Changing a nanobody's interface with an arabinanase C-terminal domain protein

The surface this nanobody covers is a patch of strands and loops, with aromatic and aliphatic side chains bordered by charged ones. It belongs to an extracellular endo-alpha-(1->5)-L-arabinanase C-terminal domain-containing protein from Gammaproteobacteria. Every structure and effect here is computed, without experimental confirmation.

Target: MKKLISLCVFAMVSNSVSAFESQDLNGIWCFYEQEGAGNTVEEKVTITLNDDGTYKWSDVFWKQDGTWSVADDKLIMSDVGSHKLVSVTADKVEMTRGSTMRMRKGACS

Starting nanobody: QVQLVESGGGLVQPGRSLRLSCAASGYDISGDRMAWYRQAPGKQRELVASISSDGSANYADSVKGRFTISRDNGKNTVYLQMNSLKPEDTAVYYCNVFYSGYWGQGTQVTVSS

Structure prediction before any mutation:
Amino acid sequence: MKKLISLCVFAMVSNSVSAFESQDLNGIWCFYEQEGAGNTVEEKVTITLNDDGTYKWSDVFWKQDGTWSVADDKLIMSDVGSHKLVSVTADKVEMTRGSTMRMRKGACS
Amino acid sequence: QVQLVESGGGLVQPGRSLRLSCAASGYDISGDRMAWYRQAPGKQRELVASISSDGSANYADSVKGRFTISRDNGKNTVYLQMNSLKPEDTAVYYCNVFYSGYWGQGTQVTVSS
């Protein structure tokens, strides 16, 4: 229920637009890339976002689980943090948290 | 302007200890998982240790029992105590807000006789 639009052209009362719903993010994703400061870095993290509100994080070295939700334009994962969603399609997610971070549908190969 | 600044690296002989610090500014780390990564020449960056916001720590198998991650949220700082150092621990060590683009510039640790 937050107002993010501060345009004074006309008062858009309480347009707390969540362009993103939890169901748009349900599923198994591969975090494969982050980009920032002129660099692109390959990643290989499988993130499972279950419809019961739990997540699993799995990479070559590291596993953890917790709870997740979508609030406004943010993906929130317990004991990880909050990422601002930029775009979500059936097979791709772009989000930011200090860099641009990209996921594609499916587990990392 | 978010900054993570590592310090405490250096050249040491095998078996010695070093303590790394990561001081954050422009960002309150108290609610986030924080991590130490390392990258040796020609290798991929690897997670060494992480610590949850409430102080629970996890470690790579290669460092368990030798390294201890800790945090002082009042000083907005994370530490890595590295004991019984081995040549295999030679790397640049990076502090990171876990699963984010916020990284320090790194501090070199070299373990050599």

Numbering is sequential along each chain rather than by an antibody scheme. All changes are in the binder, and each round builds on the best design so far, the incumbent.

Round 1 makes p.Asp32Tyr/p.Ser100Asn. Asp32 in CDR1 forms a salt bridge with target Arg97, and Ser100 in CDR3 rests against that arginine. The pair is predicted to be severely damaging. No reliable binding pose emerges, perhaps because the charge pairing is lost or asparagine crowds the loop.

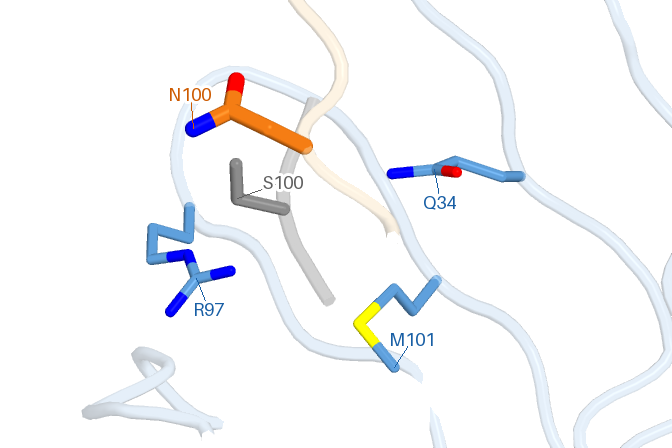
Close-up of p.Ser100Asn, with the old side chain gray, the new one orange, and target Gln34, Arg97 and Met101 blue. The close-ups each come from a single predicted structure, whose polar contacts are dashed; the text goes by what most predictions agree on, which may be fewer bonds.

Round 2 tries p.Asp32Glu/p.Tyr99Phe. Asp32 pairs with target Arg97, while Tyr99 in CDR3 sits among target Phe31, Ile47, Trp57, Met77, Val80, His83, Met95 and Met101. Predicted to be strongly advantageous, this becomes the incumbent. Glu32 keeps the salt bridge, and Phe99 keeps the pocket contacts while adding a backbone hydrogen bond to target Arg97. Binder Gln44 and Phe98 also gain contact with target Phe61 and Gln64, respectively. Such a greasy pocket plausibly prefers a ring with no hydroxyl to bury, though glutamate's longer reach may contribute.

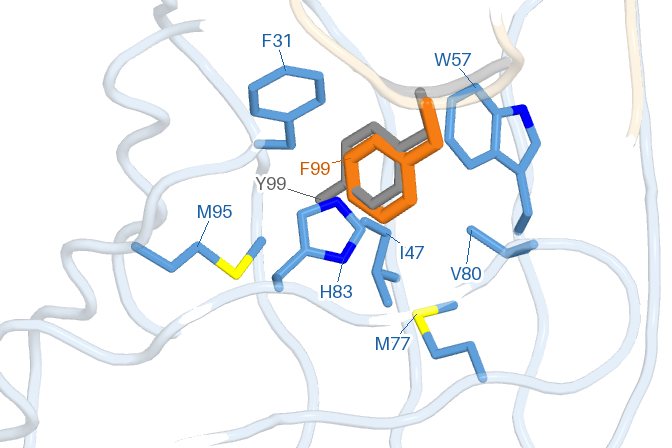
The p.Tyr99Phe change among target Phe31, Ile47, Trp57, Met77, Val80, His83 and Met95.

Round 3 brings p.Arg33Leu/p.Tyr59Val. Arg33 in CDR1 lies against target Asp79 and hydrogen-bonds to its backbone, while Tyr59 in CDR2 only grazes target Trp62. The combination is predicted to be advantageous and is carried forward. Leu33 touches Asp79 without the hydrogen bond, Val59 stays marginal, and binder Phe99 loses its backbone bond to target Arg97. These contacts do not explain the gain.

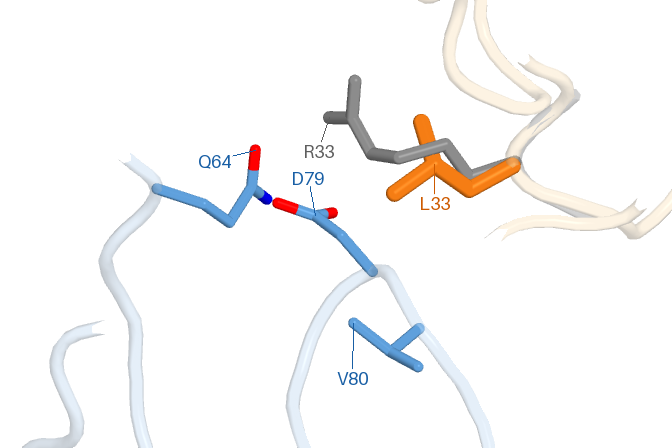
The p.Arg33Leu change beside target Gln64, Asp79 and Val80.

In round 4, p.Leu33Lys/p.Ser100His replaces residues touching target Asp79 and Arg97, respectively. The predicted effect is severely damaging, with no dependable pose. Lysine should suit a neighboring aspartate, so the bulky histidine is the likelier problem.

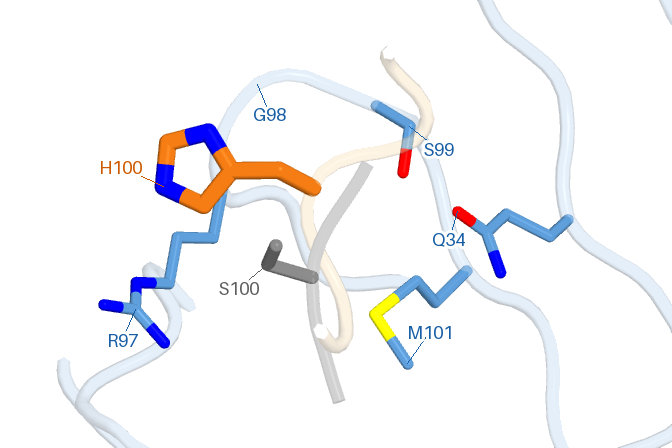
The p.Ser100His change near target Gln34, Arg97 and Met101.

Round 5 tests p.Gly101His/p.Tyr102Trp in CDR3. Gly101 hydrogen-bonds backbone to backbone with target Arg97, and Tyr102 leans on target Gly98. This is predicted to be highly damaging. The binder cannot be placed with confidence, possibly because such close backbones leave no room for a side chain at 101.

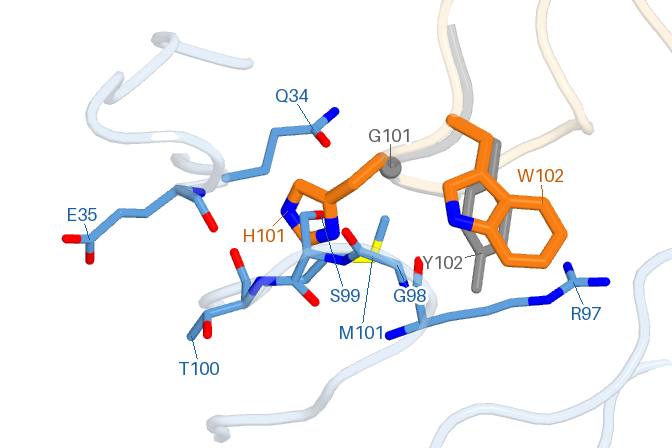
The p.Gly101His/p.Tyr102Trp variant laid onto the earlier pose, near target Gln34, Arg97 and Gly98.

Round 6 makes p.Glu32Arg/p.Phe98Trp. Glu32 pairs with target Arg97, while Phe98 in CDR3 contacts target Trp57, Trp62, Gln64 and Val80 and has a backbone hydrogen bond to Arg97. The changes are predicted to be severely damaging, leaving no credible pose. Repulsion between arginines and an oversized ring are both plausible causes.

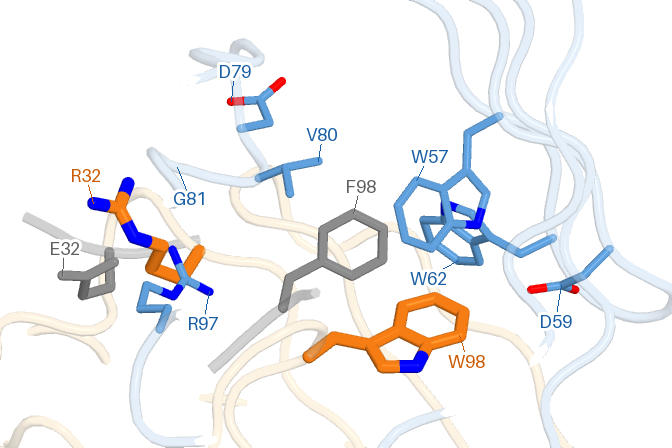
The p.Glu32Arg/p.Phe98Trp changes with target Trp57, Trp62, Val80 and Arg97.

Round 7 introduces p.Leu33Asp/p.Phe99Met, where Leu33 touches target Asp79 and Phe99 fills the hydrophobic pocket. Together they are predicted to be highly damaging, and the pose is uncertain. Aspartate would face a like charge, and flexible methionine may fill the pocket less well than a flat ring.

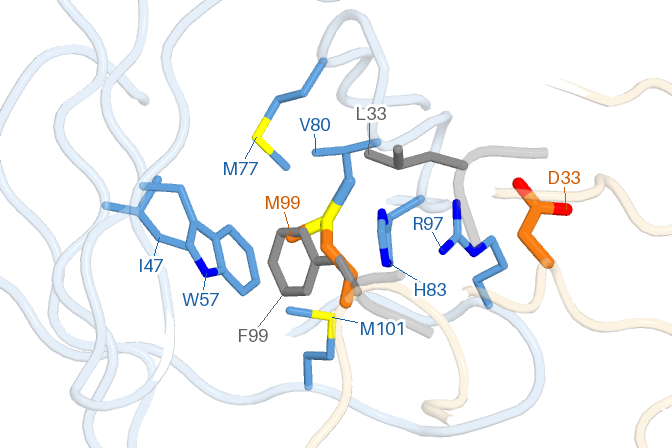
The p.Leu33Asp/p.Phe99Met changes with target Ile47, Trp57, Met77 and Val80.

With p.Phe98Asn/p.Gly101Leu, round 8 alters the ring against target Trp57 and Trp62 and the glycine bonded to target Arg97. The outcome is predicted to be severely damaging. No trustworthy complex appears, which could reflect lost aromatic packing, crowding at 101, or both.

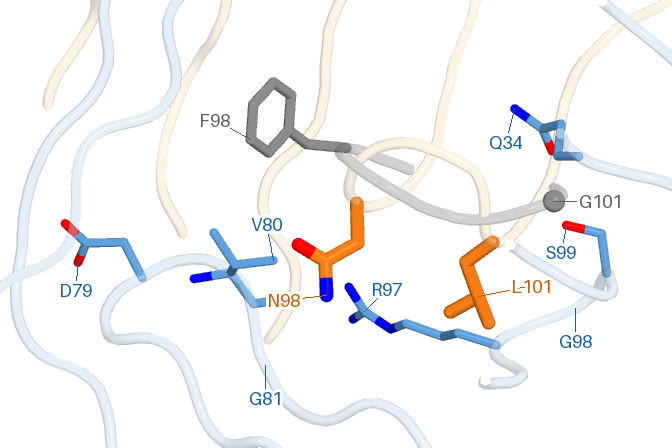
The p.Phe98Asn/p.Gly101Leu variant laid onto the earlier pose, near target Val80, Arg97 and Gly98.

Round 9 applies p.Phe98Leu/p.Gly101Pro to the same ring and backbone contacts. It too is predicted to be severely damaging, without a reliable pose. Leucine is hydrophobic but lacks a ring face, while proline restricts the backbone and has no amide hydrogen to donate. Either could be responsible.

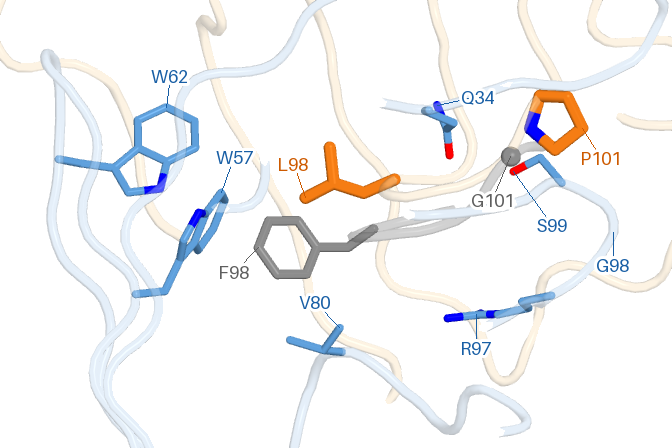
The p.Phe98Leu/p.Gly101Pro changes with target Trp57, Trp62, Val80 and Arg97.

Round 10 tries p.Ser50Asn/p.Val97Ile. Ser50 in CDR2 rests on target Trp62, and binder Val97 in CDR3 just brushes target Arg97. This pair is predicted to be damaging. Asn50 keeps its contact and adds a hydrogen bond to target Gln64, while Ile97 stays peripheral. The contacts leave the loss unexplained, and an extra hydrogen bond evidently guarantees nothing.

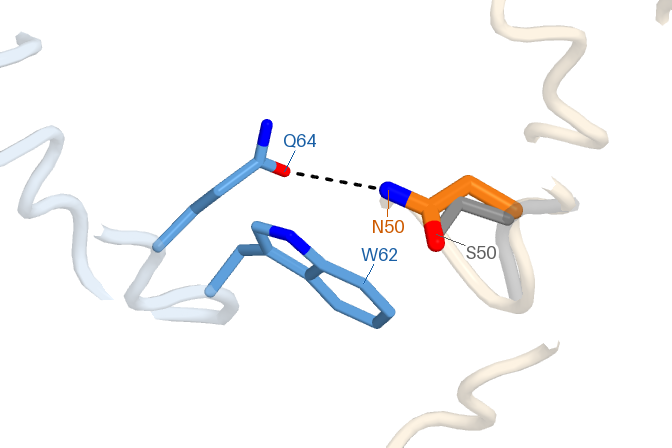
The p.Ser50Asn change beside target Trp62 and Gln64.

In round 11, p.Leu33Ile/p.Asn58Gln changes the leucine against target Asp79 and a CDR2 asparagine against target Trp62. The predicted effect is damaging. Both contacts persist and Ile33 also reaches target Val80, but binder Phe99 loses touch with target Met77. The changes may nudge the ring from its best seat.

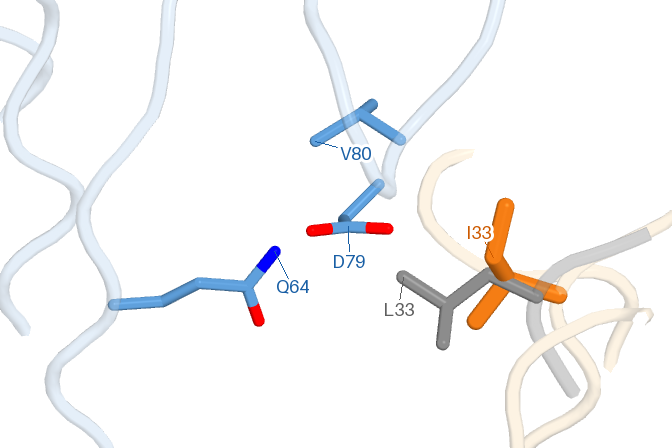
The p.Leu33Ile change beside target Gln64, Asp79 and Val80.

Round 12 makes p.Asn58Pro/p.Gly101Ala, at residues meeting target Trp62 and the backbone of target Arg97, respectively. Predicted to be highly damaging, it yields no convincing pose. Even a methyl group may be too much at 101, although proline could separately distort CDR2.

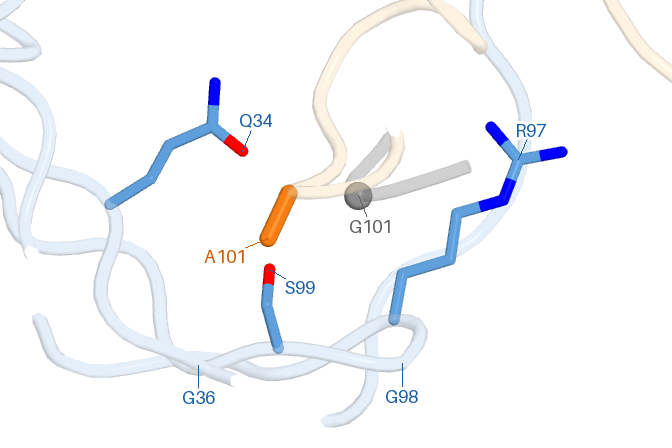
The p.Gly101Ala change near target Gln34, Arg97 and Gly98.

Round 13 tests p.Leu33Lys/p.Met34Val in CDR1. Leu33 touches target Asp79, while Met34 has no consistent target contact. The pair is predicted to be advantageous and becomes the incumbent. Lys33 forms a salt bridge with target Asp79, binder Ser52 hydrogen-bonds to the same residue, and Phe99 regains its backbone bond to target Arg97. Charge complementarity is the likely reason, though Val34 may help indirectly. This also strengthens the suspicion of His100 in round 4.

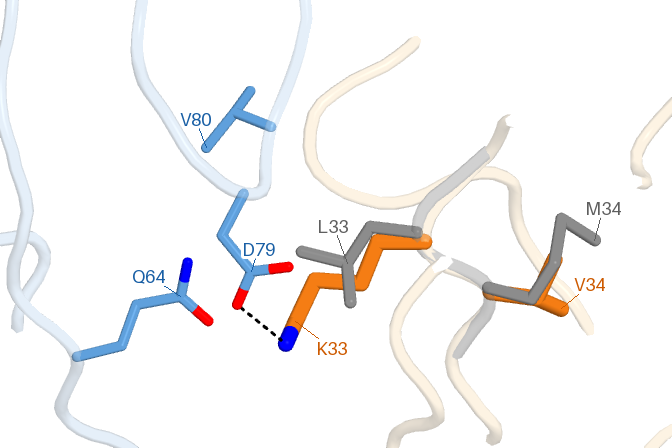
The p.Leu33Lys/p.Met34Val changes with target Gln64, Asp79 and Val80.

Round 14 brings p.Phe99His/p.Tyr102Trp, replacing the ring in the pocket and the tyrosine on target Gly98. This is predicted to be severely damaging. His99 hydrogen-bonds to target Gln34 and Arg97, but of the pocket lining it retains only Trp57, Val80 and His83. Trp102 covers target Gly98 and Ser99. In the framework, Gln44 leaves target Phe61, and Arg45 loses a salt bridge with target Glu43. A smaller, polar ring probably suits the pocket poorly, though Trp102 may share the blame.

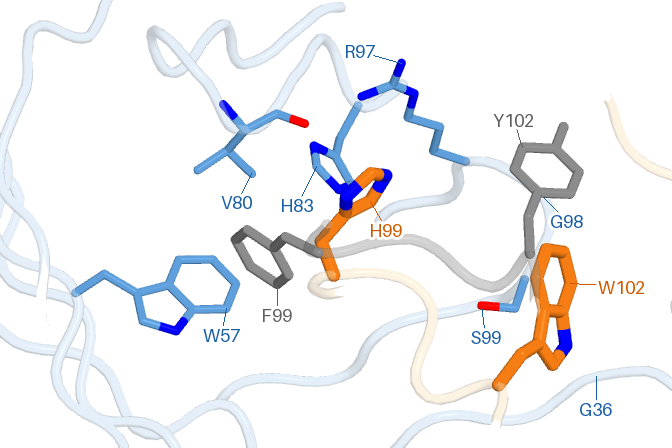
The p.Phe99His/p.Tyr102Trp changes with target Trp57, His83, Arg97 and Gly98.

Round 15 tries p.Lys33Tyr/p.Phe98Leu. Lys33 pairs with target Asp79, and Phe98 lies against target Trp57 and Trp62. The result is predicted to be highly damaging, with no dependable placement. Removing both a charge pair and aromatic packing probably costs too much.

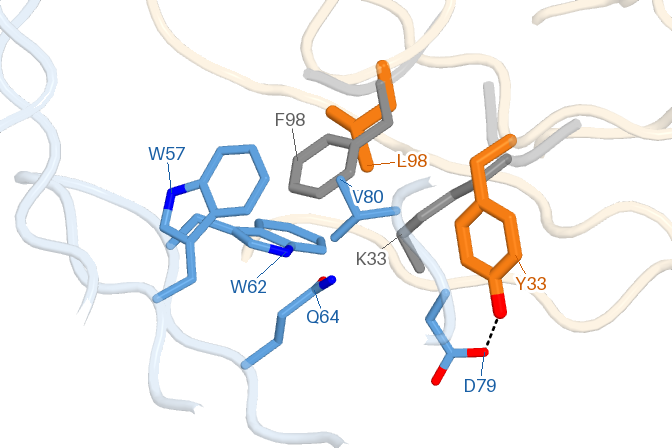
The p.Lys33Tyr/p.Phe98Leu changes with target Trp57, Trp62 and Asp79.

Round 16 makes p.Ser52Arg/p.Phe98Glu. Ser52 in CDR2 hydrogen-bonds to target Asp79, and Phe98 sits against the target's tryptophans. The pair is predicted to be severely damaging. The pose shifts: Arg52 meets target Trp62, Glu98 scarcely reaches target Arg97, and binder Lys33 leaves target Asp79 for Asp59 and Trp62. A carboxylate likely cannot replace the ring on this hydrophobic patch, and the long arginine may add to the displacement.

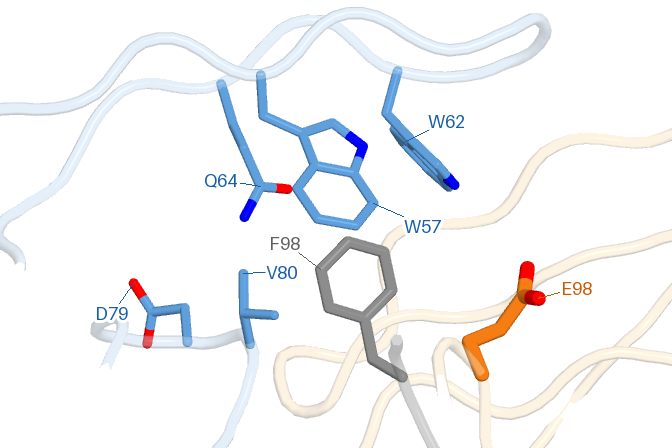
The p.Phe98Glu change with target Trp57, Trp62, Gln64 and Val80.

The best design is the incumbent from round 13, carrying p.Asp32Glu/p.Arg33Lys/p.Met34Val/p.Tyr59Val/p.Tyr99Phe. Relative to the start, this set is predicted to be strongly advantageous, with a confidently modelled interface.

Final nanobody: QVQLVESGGGLVQPGRSLRLSCAASGYDISGEKVAWYRQAPGKQRELVASISSDGSANVADSVKGRFTISRDNGKNTVYLQMNSLKPEDTAVYYCNVFFSGYWGQGTQVTVSS

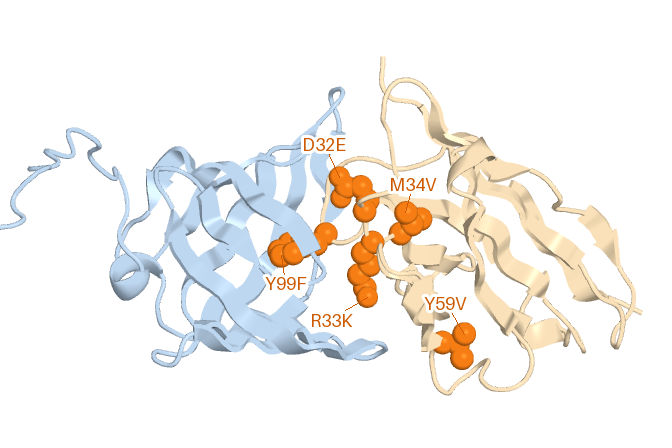
The whole final complex, with the target pale blue, the binder pale orange and side chains that differ from the start as orange spheres.

The predictions favor a binder anchored by CDR3, with Phe99 in the hydrophobic pocket, Phe98 against target Trp57 and Trp62, a small residue at 100, and Gly101 along the backbone of target Arg97. They favor matching charges in CDR1, with Glu32 facing target Arg97 and Lys33, supported by Ser52, facing target Asp79. Binder Ser50, Asn58 and nearby framework residues cover target Trp62 and Phe61.

The predictions disfavor designs with polar or non-aromatic replacements at 98 or 99, added bulk at 98 or 100 to 102, or like charges opposite target Arg97 and Asp79. Because every round combines changes, each single-position preference remains an inference.